# Fitting a minibinder to a hydrophobic patch with a charged rim

An exposed hydrophobic patch bordered by charges poses a double problem. A binder has to cover the nonpolar side chains while leaving the nearby charges and backbone groups with partners or with access to water. The target here, a putative nucleotidyltransferase from Cyanophyceae, presents such a site along a helix and the neighbouring strand and loops.

Target sequence: MAIQKLPLNRELPIELPPAKMAEFCQRWKVEEFYLFGSVLREDFRPDSDIDVMVKFKPNAGWGLLEIVRMKRELETWLERPVDLITKKAIEQSPNWIRQQEILETAQMIYVAG

The starting design, a helical minibinder of 92 residues: SEVLRRVRRYLRRKKPRSIDQLLINVMEIILDVYEEHLGVLGDDFEEEVYEILKRGSRKFKGYFDGEEELDEEEVLKALEEIIEDIERAARQ

Nothing here is measured in a lab: the structures are computed, and each effect is judged from a prediction model's assessment of the interface. Every trial is compared with the parent sequence, meaning the best design up to that point.

## Trial 1: Arg17Tyr

Binder Arg17 sits in a loop, forming a salt bridge with target Asp51 and lying against the like-charged target Arg98. Tyrosine leaves predicted affinity about the same, and the parent sequence stands. The ring rests on target Arg98 and Ile102, so added packing and relief from repulsion may offset the lost salt bridge.

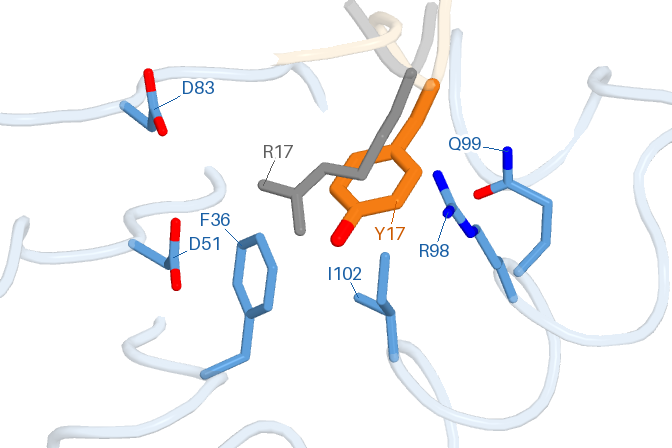
Arg17Tyr, with the old side chain in gray, the new one in orange and target residues, including Asp51, Arg98 and Ile102, in blue. These views use one predicted model apiece and draw its polar contacts as dashes; the description keeps to bonds found in a majority of the models.

## Trial 2: Lys54Glu

This edit reverses a charge on binder helix 3, where Lys54 only grazes target Leu65. It is expected to enhance affinity, and Glu54 is carried forward. Glutamate makes the same marginal contact, so direct contacts do not explain the gain.

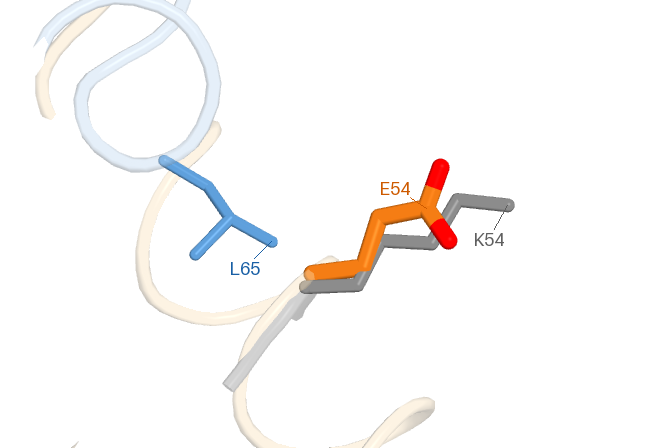
Lys54Glu beside target Leu65.

## Trial 3: Ser57Met

Binder Ser57, on helix 3, lies against target Leu64 and Leu65. By the model, the methionine variant is about as likely to bind, and it is not kept. Although hydrophobic, Met57 finds no stable partner. The binder shifts and trades some contacts for others, perhaps because the longer side chain does not fit where serine sits.

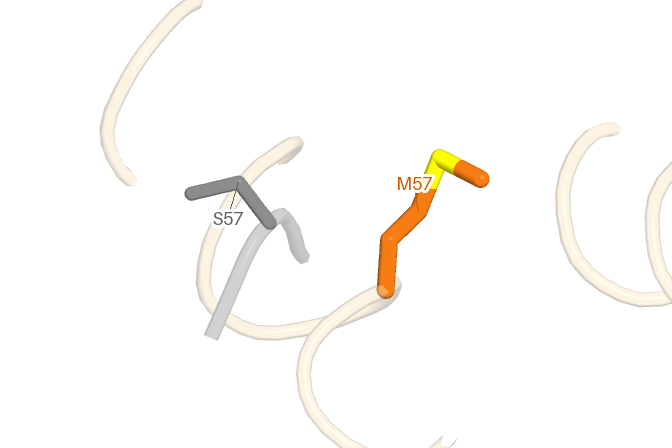
Ser57Met, with the old binder overlaid on the new pose and no target residue near enough to draw.

## Trial 4: Asp32Trp, Ser57Lys and Glu68Gln

Asp32 on binder helix 2 pairs with target Arg72, Ser57 touches target Leu64 and Leu65, and Glu68, in a binder loop, has no lasting contact. Together the edits are expected to reduce affinity sharply, and they are dropped.

Neither Trp32 nor Lys57 holds on to the target, Gln68 merely brushes target Arg98, and the binder moves. Losing a salt bridge and bringing a charge toward the leucines are both plausible costs, but their effects cannot be separated.

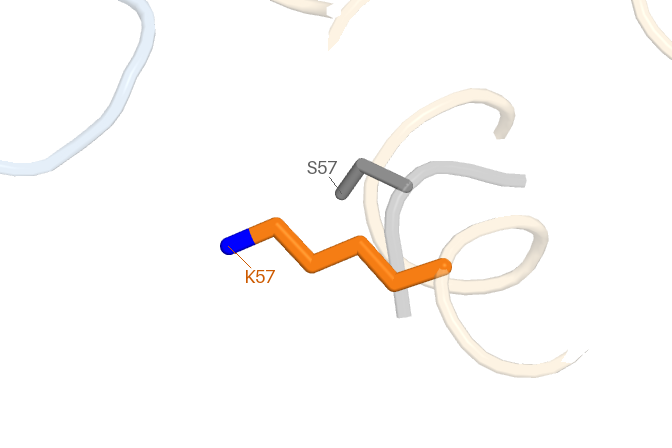
Ser57Lys, with the old binder overlaid on the new pose and no target residue within drawing range.

## Trial 5: Ser57Gly

Here binder position 57 loses the side chain that meets target Leu64 and Leu65. The model finds this design more likely to bind, so Gly57 joins the parent sequence.

The glycine backbone forms a hydrogen bond with the backbone of target Leu64. Binder Asp65 also gains one to the backbone of target Gly61, while binder Arg17 loses its backbone bond to target Arg98. Removing the side chain probably lets helix 3 come close enough for the main chains to pair.

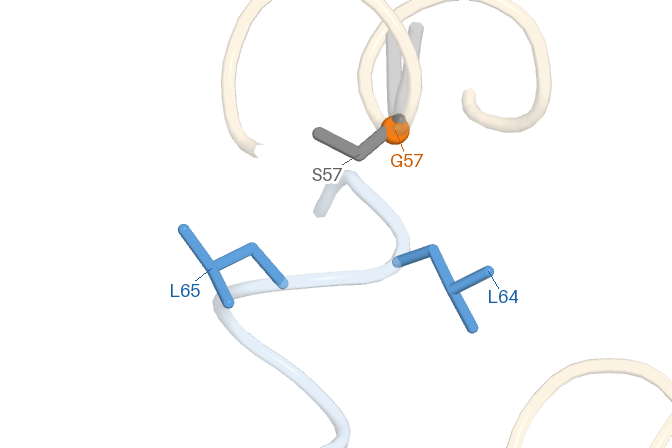
Ser57Gly beside target Leu64 and Leu65.

## Trial 6: Arg17Lys, Asp65Ala and Glu84Asp

Binder Arg17 now bridges to target Asp51 and Asp83 and leans on target Arg98. Asp65 on helix 3 bonds to target Gly61, while Glu84 on helix 4 has no regular partner. Expected affinity hardly moves, and none of the edits is kept. The new residues all lack stable target contacts, which suggests that the lost polar interactions contribute little.

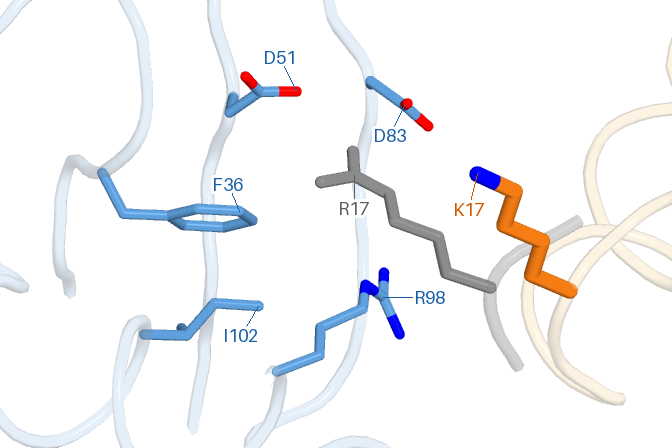
Arg17Lys with target Asp51, Asp83 and Arg98.

## Trial 7: Lys14Arg

Lys14, on binder helix 1, makes no persistent target contact in this parent sequence. Arginine is predicted to be neutral and is not adopted. It too remains unengaged, as might be expected of a conservative edit at the edge of the site.

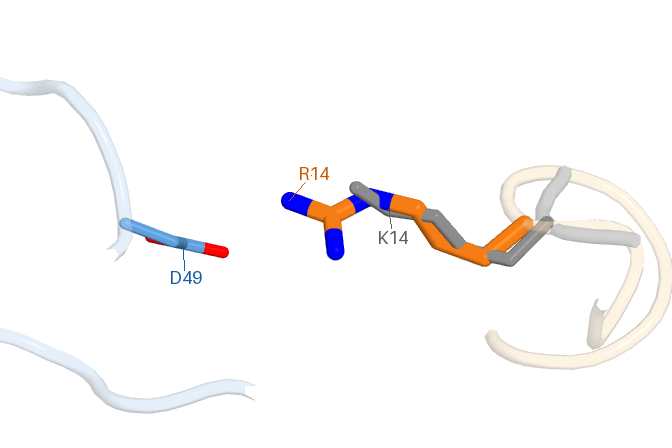
Lys14Arg near target Asp49.

## Trial 8: Phe64Leu

The ring of binder Phe64, on helix 3, covers target Leu64, Ile67 and Thr86. Leucine is expected to reduce affinity, so phenylalanine stays.

The smaller side chain touches target Gly63, Leu64 and Ile67 but no longer reaches Thr86. Among other changes, binder Asp65 loses its bond to target Gly61, and binder Glu28 its bridge to target Arg72. The broad ring seems better able to span the gap between the target's helix and strand.

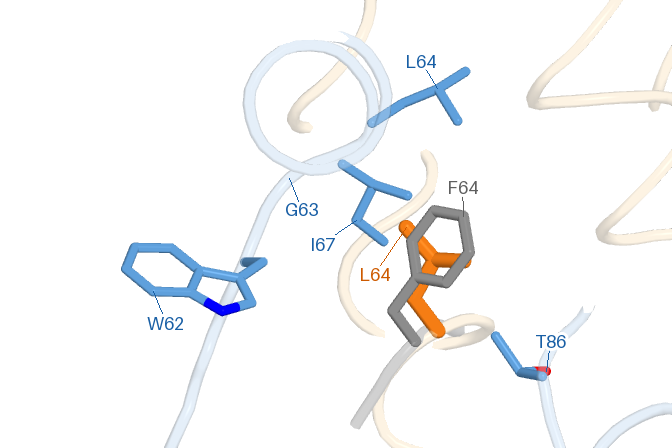
Binder Phe64Leu among target Gly63, Leu64, Ile67 and Thr86.

## Trial 9: Leu23Arg

Leu23, on binder helix 2, makes a nonpolar contact with target Leu64. With arginine the design is far less likely to bind, by the model, and the edit is discarded.

Arg23 still lies on target Leu64, but the binder shifts and its Asp20 loses contacts with target Ile85 and Thr86. Burying a charge against a hydrophobic surface is costly, which may be what unseats the helix.

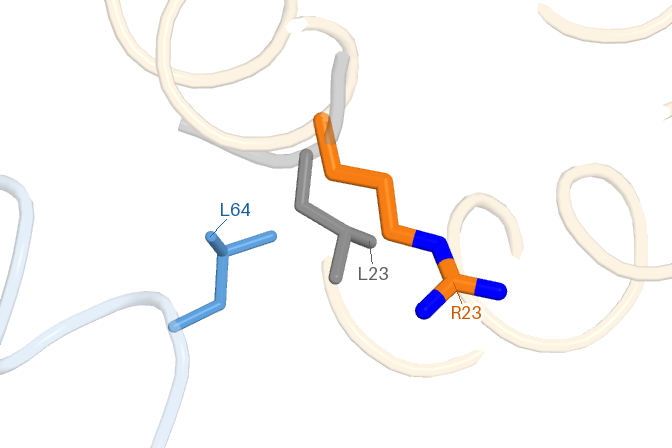
Leu23Arg beside target Leu64.

## Trial 10: Leu31Gln, Glu35Asp and Asp65Arg

On binder helix 2, Leu31 rests against target Arg72 and Glu35 pairs with its charge. Binder Asp65 bonds to target Gly61. The combination is expected to reduce affinity and is set aside.

All the new side chains make only glancing contacts. Since Asp65 is replaced without evident cost in trial 6, a looser hold on target Arg72 is a reasonable suspect, although Arg65 could carry its own penalty.

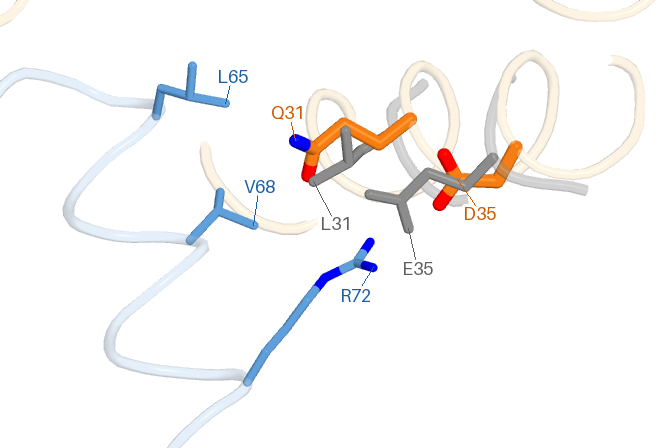
Leu31Gln and Glu35Asp with target Leu65, Val68 and Arg72.

## Trial 11: Glu28Asp, Val49Gly and Arg58Gln

Glu28, on binder helix 2, touches target Val68 and bridges to target Lys71 and Arg72, with the target's acidic Glu75 nearby. Val49 and Arg58 on binder helix 3 have no consistent contacts. The model rates the edited design more likely to bind, and all three edits enter the parent sequence.

Asp28 keeps the salt bridges and adds a backbone hydrogen bond to target Arg72. Gly49 remains out of contact, and Gln58 skims target Gly63 and Glu66. Binder Tyr50 now settles on target Leu65 and Arg69, hydrogen bonding to the latter. The shorter acid may permit a closer fit, but no single edit can take the credit.

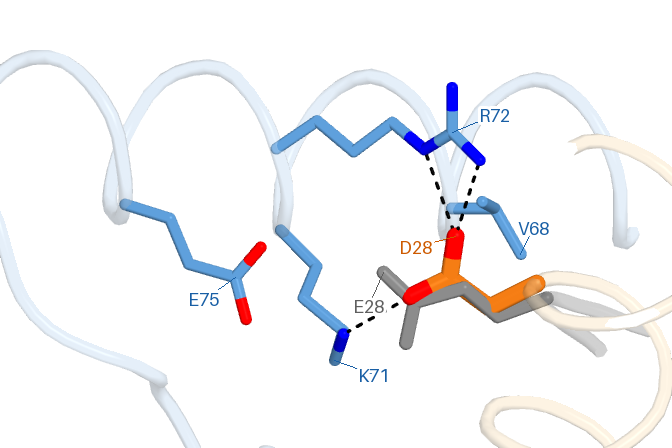
Glu28Asp with target Val68, Lys71, Arg72 and Glu75.

## Trial 12: Leu31Val

Binder Leu31 now contacts target Leu65 and Arg72. Valine makes little difference to predicted affinity, so leucine remains. Val31 reaches only target Arg72, and binder Tyr50 disengages. Binder Met27 and Leu53 take up contact with target Leu65, which may compensate.

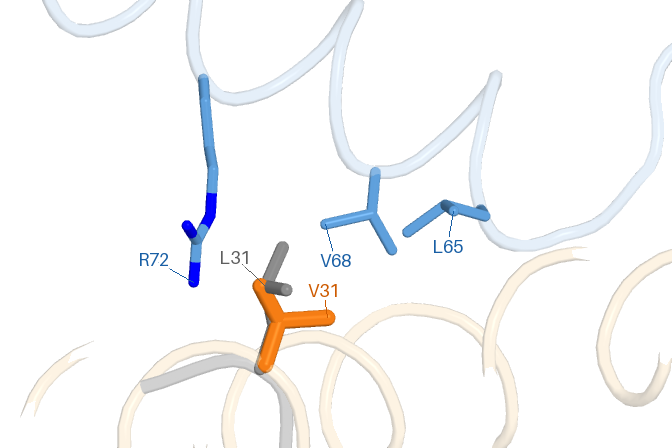
Leu31Val with target Leu65, Val68 and Arg72.

## Trial 13: Arg17Lys

In the current parent sequence, binder Arg17 lies against target Arg98 and has no salt bridge. Lysine leaves binding about as likely, by the model, and is not retained. It reproduces both the packing and the closeness of like charges, so the balance is presumably unchanged.

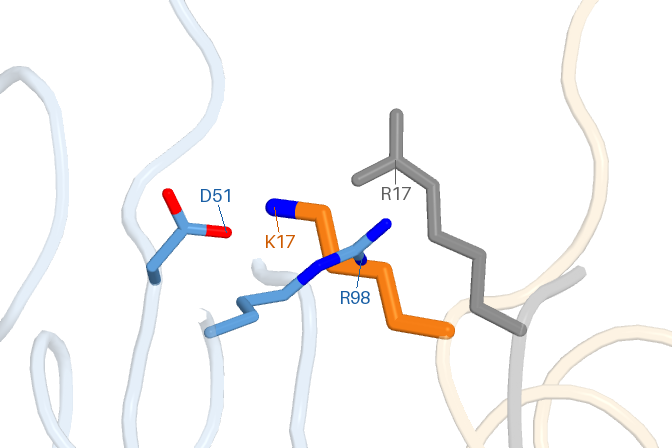
Arg17Lys with target Asp51 and Arg98.

## Trial 14: Leu23Pro, Ile24Val and Leu31Gln

These edits all fall on binder helix 2. Leu23 meets target Leu64, Ile24 meets target Ile67, Lys71 and Leu84, and Leu31 meets target Leu65 and Arg72. Reduced affinity is expected, and the parent sequence stands.

Pro23 still touches target Leu64, but Val24 loses target Leu84 and Gln31 loses target Leu65. Thinner hydrophobic coverage could be responsible, as could proline's tendency to disturb a helix.

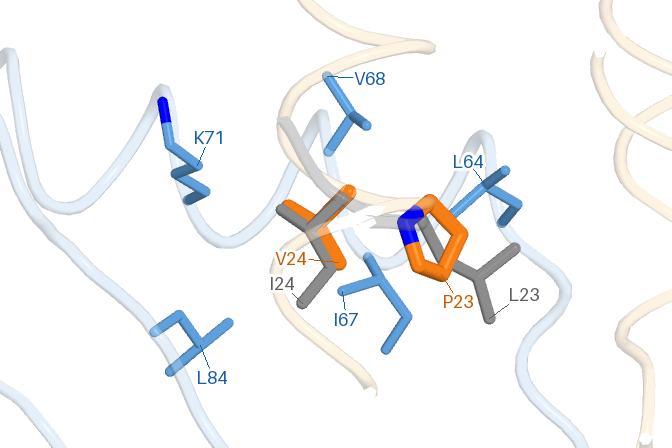
Ile24Val and Leu23Pro with target Leu64, Ile67, Lys71 and Leu84.

## Trial 15: Lys61Ala

Lys61, on binder helix 3, lies along target Gly61 and Trp62. No appreciable change in affinity is predicted for alanine, and lysine stays. Ala61 scarcely reaches that loop, but binder Gln58 gains a hydrogen bond to the backbone of target Gly61, possibly making up the difference.

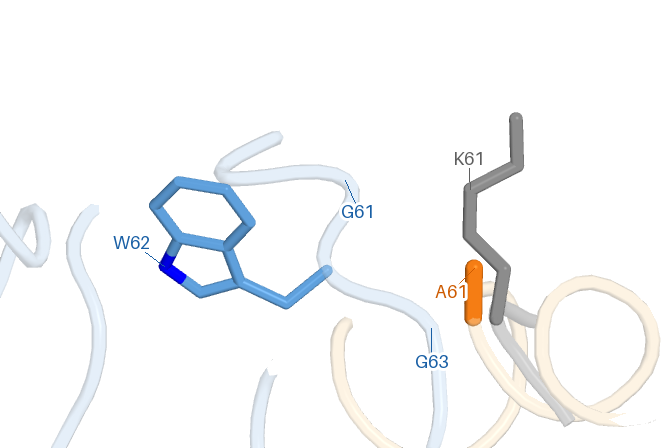
Binder Lys61Ala beside target Gly61, Trp62 and Gly63.

## Trial 16: Lys14Arg, Leu31Val and Lys61Ala

Binder Lys14 grazes target Asp49, Leu31 contacts target Leu65 and Arg72, and Lys61 contacts target Gly61 and Trp62. The combined edits leave modelled affinity level and are not carried forward.

Arg14 stays marginal, while Val31 and Ala61 give up packing. As in trials 12 and 15, binder Met27, Leu53 and Gln58 gain contacts, suggesting that neighbours can cover for these positions.

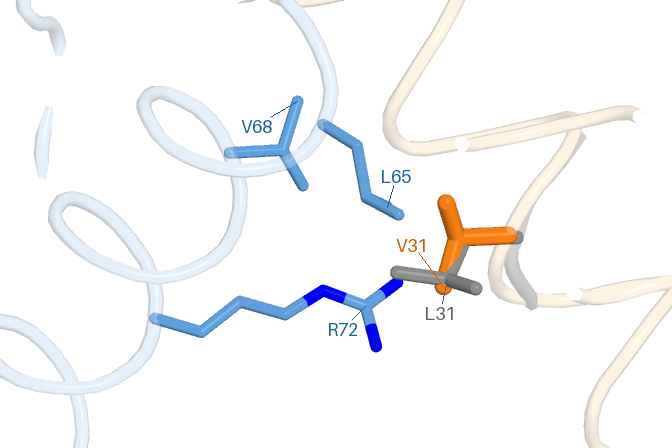
Leu31Val beside target Leu65, Val68 and Arg72.

## Trial 17: Leu23Phe, Ile24Phe and Gly66Phe

Binder Leu23 sits on target Leu64, and Ile24 on target Ile67, Lys71 and Leu84. Gly66, in a binder loop, bonds through its backbone to target Lys88. The model makes the phenylalanine variant much less likely to bind, and it is rejected.

Contacts persist: Phe23 keeps target Leu64, Phe24 exchanges target Lys71 for Leu64 and Thr86, and Phe66 adds target Pro58. Elsewhere, binder Gln21 loses its bond to target Asp83, and binder Lys61 leaves target Trp62. The rings may crowd the interface, or the loop may need glycine's flexibility, but this trial cannot tell which.

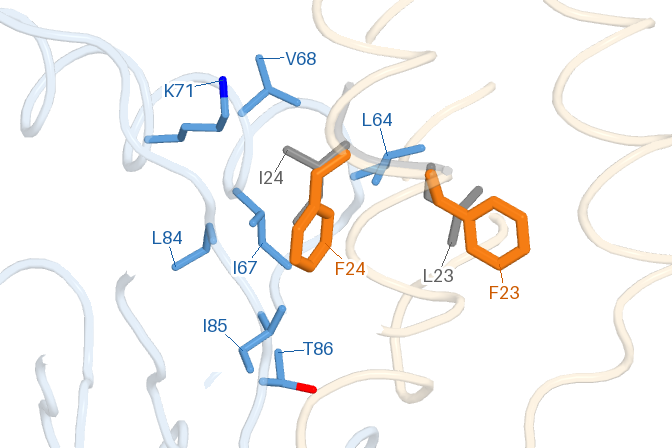
Ile24Phe and Leu23Phe with target Leu64, Ile67, Lys71, Leu84 and Thr86.

## Trial 18: Lys14Arg

The edit from trial 7 recurs in a parent sequence whose Lys14 lightly touches target Asp49. Predicted affinity is essentially unchanged, and lysine is retained. Arg14 does form a salt bridge with target Asp49, but such a peripheral pair probably gains little over contact with water.

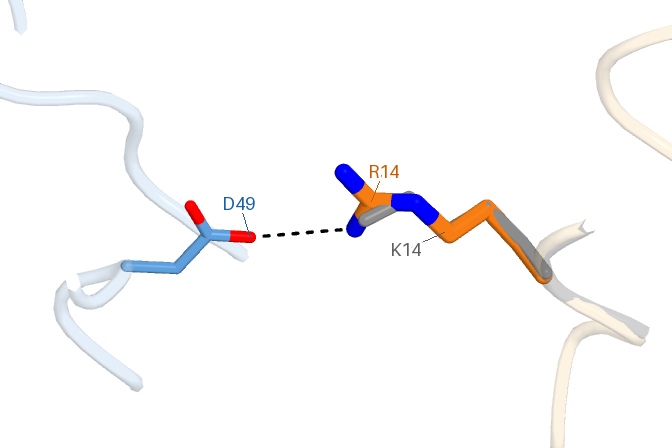
Lys14Arg beside target Asp49.

## Trial 19: Tyr50Leu

Tyr50, on binder helix 3, rests on target Leu65 and Arg69 and hydrogen bonds to that arginine. By the model, leucine makes binding neither more nor less likely, and tyrosine stays. Leu50 only brushes those residues, implying that the tyrosine's contacts are dispensable.

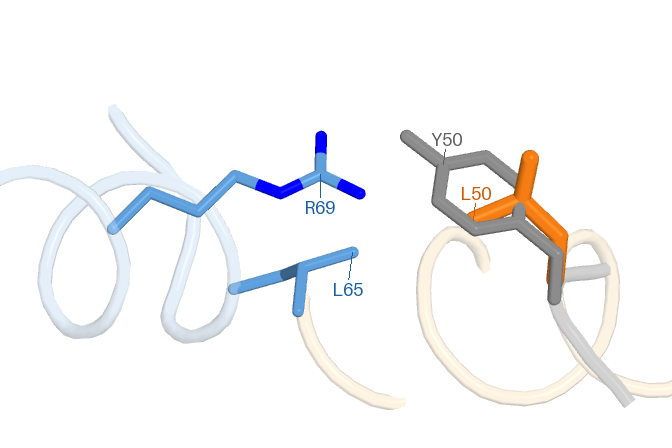
Tyr50Leu with target Leu65 and Arg69.

## The resulting design

The best design is the one from trial 11, carrying Glu28Asp, Val49Gly, Lys54Glu, Ser57Gly and Arg58Gln. The model is confident in its interface and finds it far more likely to bind than the starting design.

Final sequence: SEVLRRVRRYLRRKKPRSIDQLLINVMDIILDVYEEHLGVLGDDFEEEGYEILERGGQKFKGYFDGEEELDEEEVLKALEEIIEDIERAARQ

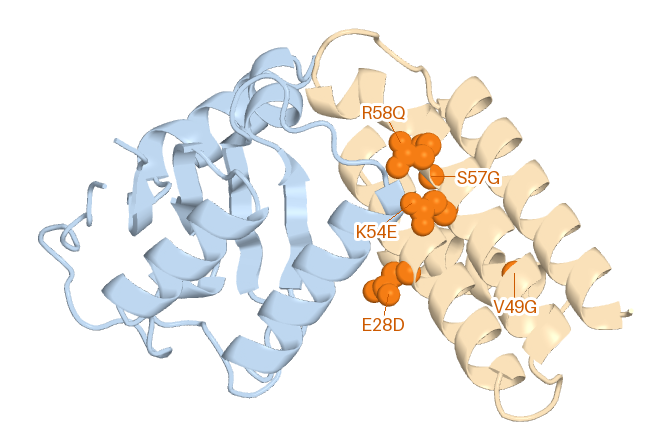
The final complex, with the target in pale blue, the binder in pale orange and the side chains that differ from the start as orange spheres.

## What this target wants from a binder

The predictions favor a closely fitted nonpolar face over target Leu64, Leu65, Ile67 and Val68. Binder helix 2 supplies medium-sized side chains at Leu23, Ile24, Met27 and position 31, where leucine or valine serves. Helix 3 supplies Phe60 and Phe64, the latter preferred to leucine. Glycine is favored at binder position 57, where the backbones meet. Met27 and Phe60 are never edited, so their role is inferred from contacts alone.

Around that face, the favored design sets acids at binder positions 28, 32 and 35 against target Arg72, with Asp28 also reaching target Lys71. Binder Asp20 hydrogen bonds to the target strand at Thr86. Glutamate is preferred to lysine at binder position 54, for reasons the contacts do not reveal, while positions 14, 17, 50 and 61 tolerate the substitutions tried.

The predictions argue against a positive charge at binder position 23 and against losing the ring at 64. Less directly, because the evidence comes from combined edits, they also discourage proline at 23, bulky rings at 23 and 24, and weakening the contacts around target Arg72.